Interviewer: The target is a bacterial cupin, with this sequence: MIHRAKDLKCEIREKMRGGNGKVKIEHFWEAGKDLKAKTRLCAKLTLEPGDSIGFHTHDNEEEVYIITRGEAEAEDNGKTEKLFPGDTILTGGGAGHSIKSVGKEPLEVIAVIHCYQ

The starting antibody Fv, numbered sequentially along each chain, is: VH: EVQLVQSGAEVKKPGSSVKVSCKASGYDFNYERYSWVRQAPGQGLEWMGEIRPGYGTTYYAQKFQGRVTITADESTSTAYMELSSLRSEDTAVYYCARGENGDSYLAYWGQGTLVTVSS VL: NFMLTQPHSVSESPGKTVTISCTRSSGDIGRTVVQWYQQRPGSAPTTVIYRGNKRPSGVPDRFSGSIDSSSNSASLTISGLKTEDEADYYCQSVDGILVIRVFGGGTKLTVL

Here is the predicted structure of the unmutated complex.
Amino acid sequence: MIHRAKDLKCEIREKMRGGNGKVKIEHFWEAGKDLKAKTRLCAKLTLEPGDSIGFHTHDNEEEVYIITRGEAEAEDNGKTEKLFPGDTILTGGGAGHSIKSVGKEPLEVIAVIHCYQ
Amino acid sequence: EVQLVQSGAEVKKPGSSVKVSCKASGYDFNYERYSWVRQAPGQGLEWMGEIRPGYGTTYYAQKFQGRVTITADESTSTAYMELSSLRSEDTAVYYCARGENGDSYLAYWGQGTLVTVSS
Amino acid sequence: NFMLTQPHSVSESPGKTVTISCTRSSGDIGRTVVQWYQQRPGSAPTTVIYRGNKRPSGVPDRFSGSIDSSSNSASLTISGLKTEDEADYYCQSVDGILVIRVFGGGTKLTVL
Repeated sequence: MIHRAKDLKCEIREKMRGGNGKVKIEHFWEAGKDLKAKTRLCAKLTLEPGDSIGFHTHDNEEEVYIITRGEAEAEDNGKTEKLFPGDTILTGGGAGHSIKSVGKEPLEVIAVIHCYQ
Repeated sequence: EVQLVQSGAEVKKPGSSVKVSCKASGYDFNYERYSWVRQAPGQGLEWMGEIRPGYGTTYYAQKFQGRVTITADESTSTAYMELSSLRSEDTAVYYCARGENGDSYLAYWGQGTLVTVSS
Repeated sequence: NFMLTQPHSVSESPGKTVTISCTRSSGDIGRTVVQWYQQRPGSAPTTVIYRGNKRPSGVPDRFSGSIDSSSNSASLTISGLKTEDEADYYCQSVDGILVIRVFGGGTKLTVL
């Protein structure tokens, strides 16, 4: 199946996980509708400068963030680092993370959540 | 303001069941975790299980698997815990507790419900 | 599953410092979040530390938490001890794969 970028399902989440501002979510494929595997999210996230996703944990699952544009400041289980395009984060098994857009350009992140069971 | 208000104390006979309610006020009932934690007289805290109401996903401590059922009613913003085949050692205060923003700590606690099991 | 081991009781004088330990039997305690709860007699528990070392709003800065990966333990430290700190203290950690929470056995703090 091929999905064109202009046809992606889009939603906006405000103060996501207690974060600042809003997050634009463009679903490459919808979990439970298109995706038959135990993938709960497969999307591009866009955060304007200063916007963030607050700290939260991933239980019975893991999340991959792939930075594709902009600059991020991310907390991964108590460790805070600045991230650039090409950098990745893997968080799961009860660990938590947060991410903030800190550059002049919008932060773009590919996010995939795989459920263990 | 988040508040968790539990149902009143109950006296039960061995072999019966009890169902405790926990009514949540505030926003986002469906997006938070609701845990049940009990405390027998003079004893420590014991986690029983939890639910995420929007997904209906429920997790149980192994000790209670098969005896405990945790449910939620989204329309009334109420979580429930039912414990079956009651024994005297099930005499305890039963708490509901809620997470916040998907973080794992239990930020809000109900007032507790005393369940007494006596013959 | 795993267990969290705490001392049964600790005591110390007002103005002094006390540290309560919480040792995890298996799995790396540093790979999960750790909470500390305070419970006064007849009351529901309240959070004094979350994510190993963070304080909720309203918790005095004399409460602190730490993680020691080498001993696979968490610690709650209360400095400038006050009589109102007399309570039971519970650590809590998770198995995030099985989605279970485990409380430590609790520590009774006495302020003499």

Designer: All structures and binding outcomes here are predicted, not measured.

Interviewer: The first candidate is heavy-chain Asn101Gly in CDR-H3. The starting design has no reliable pose, so the asparagine's contacts are unknown. Does this strengthen binding?

Designer: No, predicted binding gets weaker. The pose remains uncertain, so contacts cannot explain why, though glycine may loosen the loop.

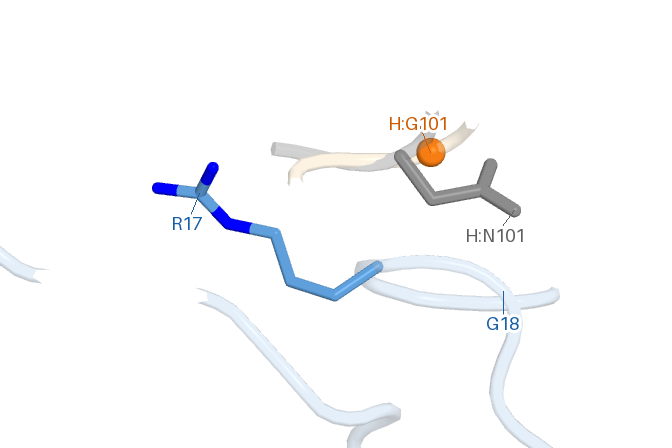
Heavy-chain Asn101Gly with target Arg17 and Gly18; close-ups show the old side chain in gray, the new in orange and target residues in blue. The close-ups each come from a single predicted structure, whose polar contacts are dashed; a bond that most other predictions lack is treated as absent in the text.

Interviewer: Could heavy-chain Asn101Thr with Asp103Arg, again without known contacts, weaken the interaction?

Designer: Yes, it is predicted to weaken it. No dependable pose emerges, and the effects of the branched threonine and the charge reversal cannot be separated.

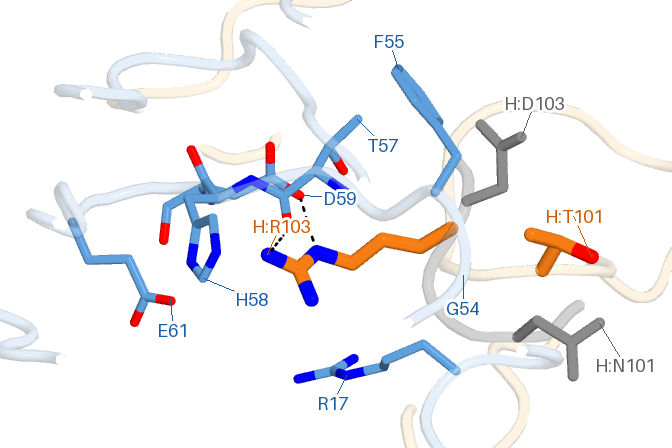
Heavy-chain Asn101Thr and Asp103Arg with target residues including Arg17, Phe55, Thr57 and Asp59.

Interviewer: Heavy-chain Gly102 has no established partner either. Is Gly102Ser worse at binding than the running best?

Designer: Yes, it is modelled as worse, so the starting design stays. Serine might restrict a turn that glycine allows, but the placement is too uncertain to tell.

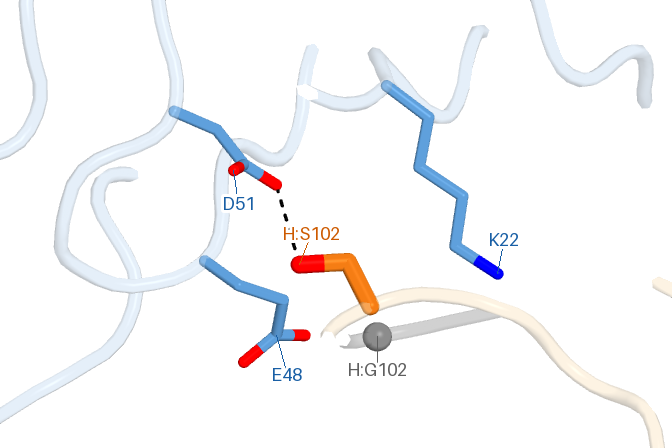
Heavy-chain Gly102Ser with target Lys22, Glu48 and Asp51, the old binder laid onto the new pose.

Interviewer: Briefly, what does heavy-chain Gly54Glu, at a CDR-H2 position with unknown contacts, do to binding?

Designer: It improves predicted binding and becomes the running best. Glu54 forms salt bridges with target Arg13 and Arg17. A carboxylate probably helps locate the antibody against these positive charges, where glycine offers no side chain.

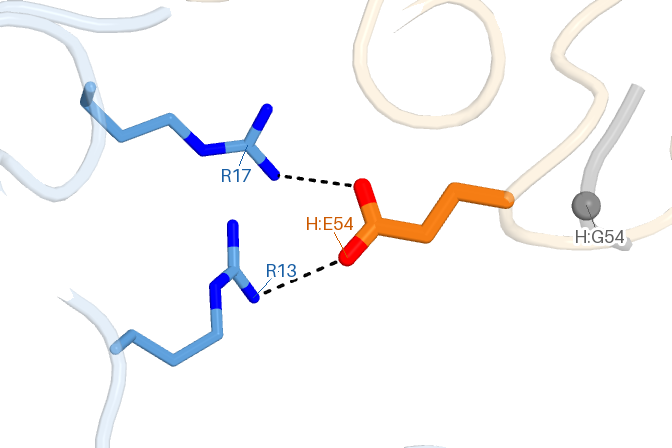
Heavy-chain Gly54Glu with target Arg13 and Arg17, the old binder laid onto the new pose.

Interviewer: In CDR-H1, heavy-chain Arg33 now hydrogen-bonds to target Thr57 and forms a salt bridge with Asp59. Does Arg33Asn strengthen binding?

Designer: No, computed binding gets weaker. Asn33 holds no lasting contact, probably because it is shorter and uncharged. Heavy-chain Tyr31 also loses its backbone hydrogen bond to target Arg17, although heavy-chain Tyr59 gains a hydrogen bond to target Asn60.

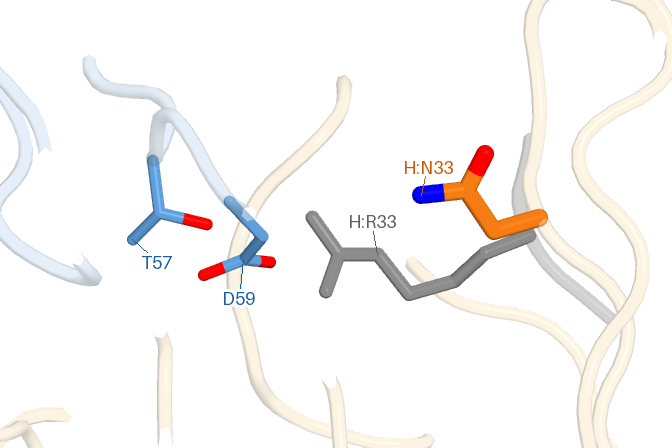
Heavy-chain Arg33Asn with target Thr57 and Asp59.

Interviewer: Next come heavy-chain Thr57Arg in CDR-H2 and light-chain Val33Pro in CDR-L1. Neither old residue consistently reaches the target. Could the pair weaken the interaction?

Designer: Unlikely; it is predicted to strengthen it, and both substitutions are carried forward. Light-chain Pro33 rests against target Phe55 and Thr57, while heavy-chain Arg57 only grazes target Asn60, Glu61 and Cys115. The backbones of light-chain Gly30 and Ile97 gain hydrogen bonds to target Asn77 and Asn60, respectively, while heavy-chain Tyr31 lets go of target Arg13 and Arg17. Proline may stiffen the loop and give the aromatic ring a nonpolar partner, but neither substitution can take sole credit.

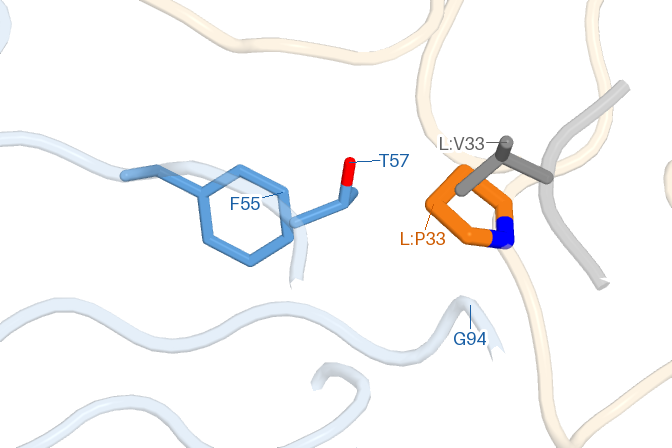
Light-chain Val33Pro with target Phe55, Thr57 and Gly94.

Interviewer: Light-chain Arg51 in CDR-L2 lies against target Phe55 and forms a salt bridge with Glu75. Is Arg51Met worse than the running best?

Designer: Yes, its predicted binding is far worse. Methionine keeps the Phe55 contact but loses the salt bridge, and heavy-chain Arg33 and Gly102 lose hydrogen bonds with target Thr57. The antibody seems to sit differently, so the missing charge need not be the cause.

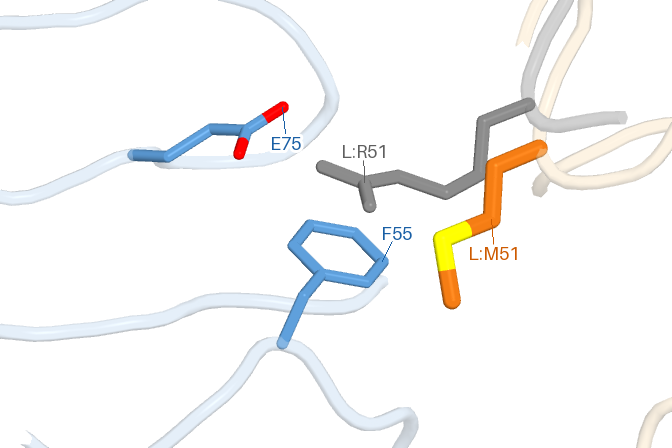
Light-chain Arg51Met with target Phe55 and Glu75.

Interviewer: In the running best, heavy-chain Asn101 sits against target Arg17 and Gly18. Briefly, Asn101Asp and binding?

Designer: It greatly impairs predicted binding, and the pose becomes unreliable. An acid near arginine looks attractive, but this spot may need the neutral amide, which can donate hydrogen bonds.

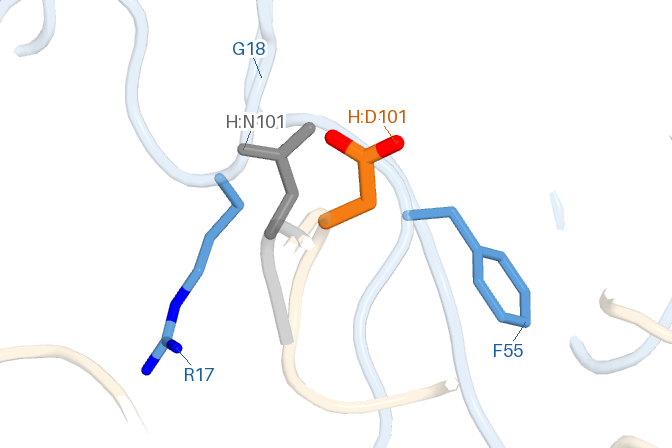
Heavy-chain Asn101Asp with target Arg17, Gly18 and Phe55.

Interviewer: Heavy-chain Asn101Tyr with light-chain Arg51Ala replaces that same asparagine and the partner of target Phe55 and Glu75. Does this strengthen binding?

Designer: No, modelled binding gets much weaker, with no trustworthy placement. Tyrosine may be too bulky here, but either substitution could be responsible.

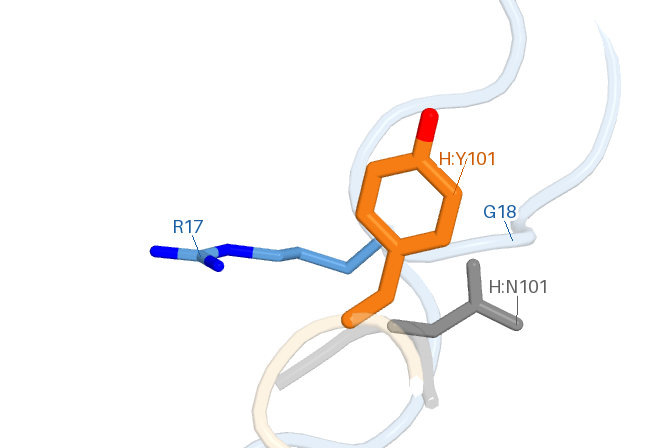
Heavy-chain Asn101Tyr with target Arg17 and Gly18, the variant laid onto the earlier design's pose.

Interviewer: Could heavy-chain Asn101Val alone, at that contact with target Arg17 and Gly18, weaken the interaction?

Designer: Yes, it is expected to weaken it sharply. The pose is again unresolved. Since valine is close to asparagine in size, I infer that polarity or backbone preference matters here.

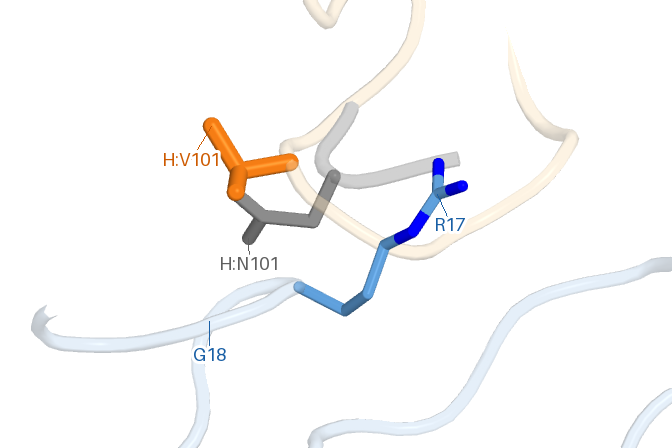
Heavy-chain Asn101Val with target Arg17 and Gly18.

Interviewer: Light-chain Gly30 in CDR-L1 hydrogen-bonds through its backbone to target Asn77. Is Gly30Leu worse than the running best?

Designer: No, it is predicted to be about equivalent, and glycine stays. Leucine merely brushes Asn77, suggesting that the hydrogen bond contributes little or that its loss is offset.

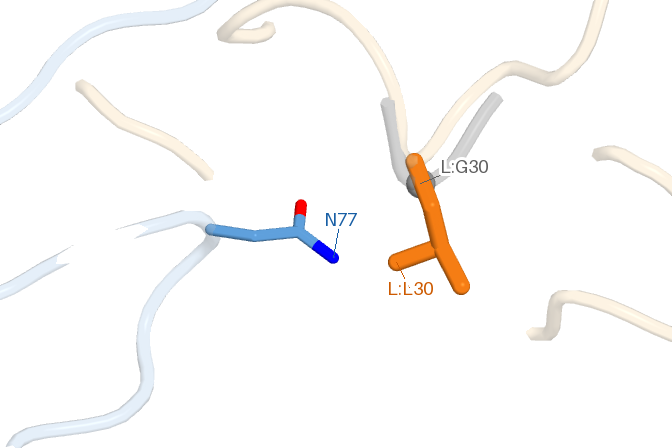
Light-chain Gly30Leu with target Asn77.

Interviewer: Light-chain Arg51 still meets target Phe55 and Glu75, and light-chain Val99 in CDR-L3 presses against target Asp59 and Asn60. Briefly, Arg51Gly with Val99Ala?

Designer: The pair improves predicted binding and joins the running best. Gly51 only skims Phe55, without the salt bridge, and Ala99 keeps the Asp59 contact. Heavy-chain Arg57 settles against target Cys115. Yet heavy-chain Arg33 loses its bonds to target Thr57 and Asp59 and approaches the like charges of target Arg17 and Arg40. Smaller side chains may let the antibody seat better, but the contacts do not clearly explain the gain or assign it to either substitution.

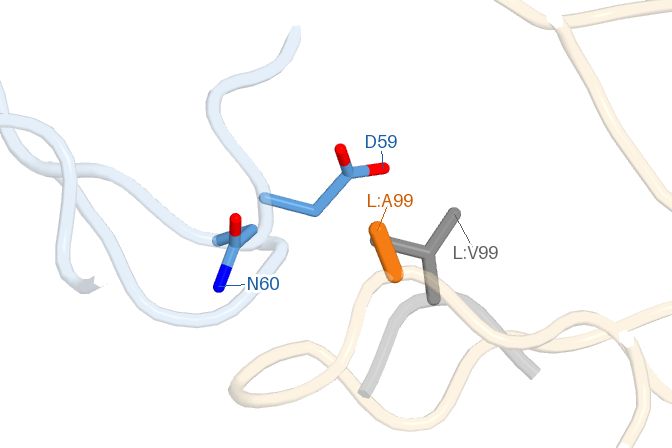
Light-chain Val99Ala with target Asp59 and Asn60.

Interviewer: Heavy-chain Asn101 now touches target Arg17 and makes a backbone hydrogen bond to it. Heavy-chain Asp103 lies against target His56 and hydrogen-bonds to Thr57's backbone and side chain. Does Asn101Gly with Asp103Gly strengthen binding?

Designer: No, computed binding gets weaker. Gly101 makes only glancing contact with target Arg17, Phe55 and His56, as does Gly103 with target Thr57. Target Asp59 regains a salt bridge with heavy-chain Arg33 but loses the one with light-chain Arg101. Lost hydrogen bonds and a floppier loop could both contribute.

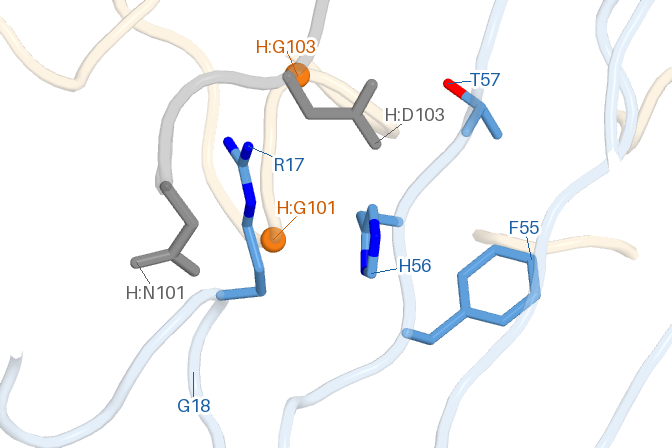
Heavy-chain Asn101Gly and Asp103Gly with target Arg17, Gly18, Phe55, His56 and Thr57.

Interviewer: Heavy-chain Arg52 in CDR-H2 forms a salt bridge with target Asp59, while light-chain Leu98 in CDR-L3 just reaches target Asn60. Could Arg52His with Leu98Thr weaken the interaction?

Designer: Yes, the predicted weakening is large. His52 has no persistent contact, whereas Thr98 still grazes Asn60. Heavy-chain Arg57 also loses a hydrogen bond to the backbone of target Gln117. Histidine is shorter and mostly neutral, so I suspect the lost salt bridge, though this pair cannot isolate it.

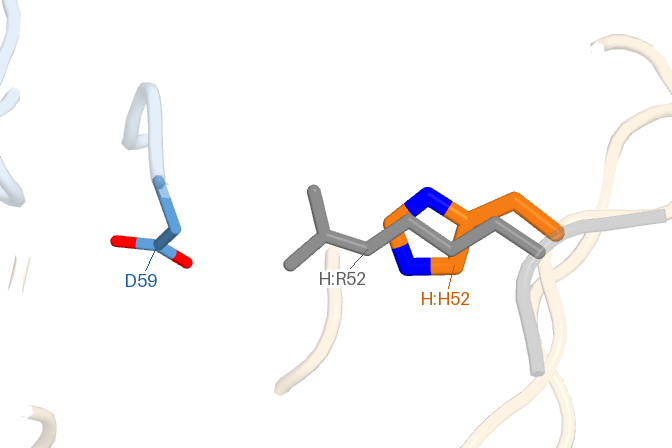
Heavy-chain Arg52His with target Asp59.

Interviewer: Light-chain Ala99 rests against target Asp59. Is Ala99Gly worse than the running best?

Designer: Yes, modelled binding is far worse. Glycine hardly reaches target Asp59 and Asn60, and light-chain Pro33 comes away from target Phe55 and Ala95. Heavy-chain Glu50 also ends up near the like-charged target Asp59. Alanine's methyl group probably fills a small space or steadies the loop.

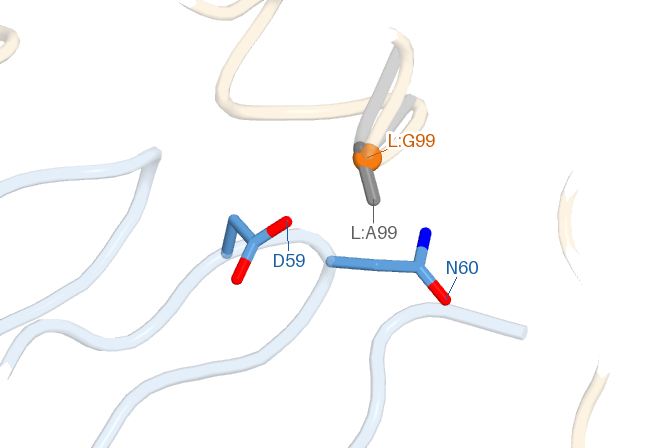
Light-chain Ala99Gly with target Asp59 and Asn60.

Interviewer: Briefly, what about heavy-chain Arg52Thr alone, replacing that salt-bridge partner of target Asp59?

Designer: It severely impairs predicted binding. Threonine makes no stable contact, and a renewed salt bridge from heavy-chain Arg33 to target Asp59 does not compensate. This suggests that position 52 needs arginine's reach and charge.

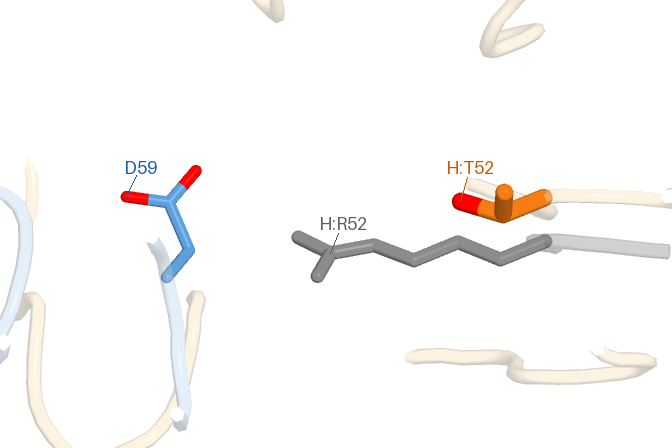
Heavy-chain Arg52Thr with target Asp59.

Interviewer: Light-chain Arg101 in CDR-L3 also forms a salt bridge with target Asp59. Does Arg101Glu strengthen binding?

Designer: No, binding is expected to get far weaker. Glutamate puts a negative charge beside Asp59, probably turning attraction into repulsion. Heavy-chain Asn101 also loses its backbone hydrogen bond to target Arg17.

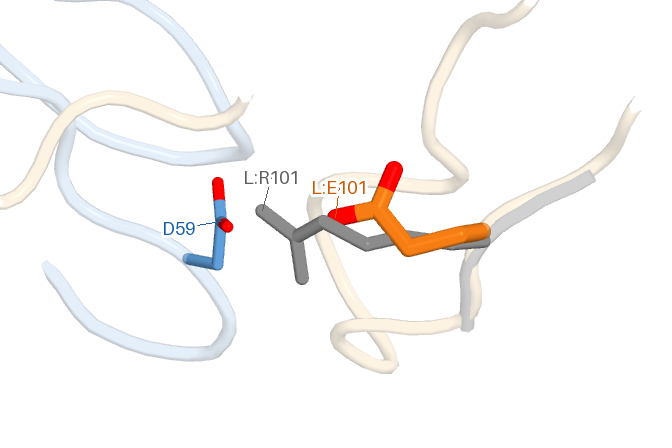
Light-chain Arg101Glu with target Asp59.

Interviewer: Which candidate is best overall?

Designer: The one carrying heavy-chain Gly54Glu and Thr57Arg with light-chain Val33Pro, Arg51Gly and Val99Ala. Its predicted binding is far better than the starting design's, and its interface is modelled with confidence.

Its sequence is: VH: EVQLVQSGAEVKKPGSSVKVSCKASGYDFNYERYSWVRQAPGQGLEWMGEIRPEYGRTYYAQKFQGRVTITADESTSTAYMELSSLRSEDTAVYYCARGENGDSYLAYWGQGTLVTVSS VL: NFMLTQPHSVSESPGKTVTISCTRSSGDIGRTPVQWYQQRPGSAPTTVIYGGNKRPSGVPDRFSGSIDSSSNSASLTISGLKTEDEADYYCQSVDGILAIRVFGGGTKLTVL

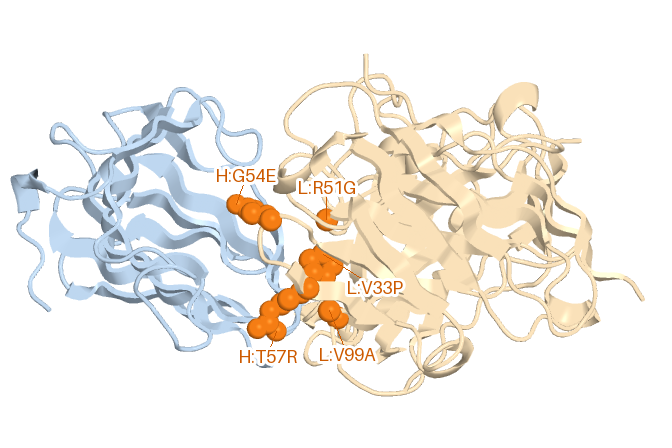
The whole final complex, with the target in pale blue, the binder in pale orange and side chains that differ from the start as orange spheres.

Interviewer: What does this target want from a binder?

Designer: The predictions favor long, positive side chains around target Asp59, supplied by heavy-chain Arg52 and light-chain Arg101, with a small alanine at light-chain position 99 alongside. In CDR-H3 they favor keeping heavy-chain Asn101 and Gly102, whose backbones bond to target Arg17, and heavy-chain Asp103, which bonds to target Thr57, though that aspartate changes only in paired substitutions.

They also favor glutamate over glycine at heavy-chain position 54, although its early salt bridges are not among the final contacts. As a pair, they favor light-chain Pro33 against target Phe55, Thr57 and Ala95, and heavy-chain Arg57 against target Cys115 and Gln117. Light-chain position 51 can do without arginine when glycine there accompanies Ala99; in that design, light-chain Lys54 meets target Phe55 and Glu75.

The predictions argue against shortening heavy-chain Arg52, making light-chain position 101 acidic, replacing heavy-chain Asn101, or stripping light-chain Ala99 to glycine. They also disfavor asparagine at heavy-chain position 33 and methionine at light-chain position 51.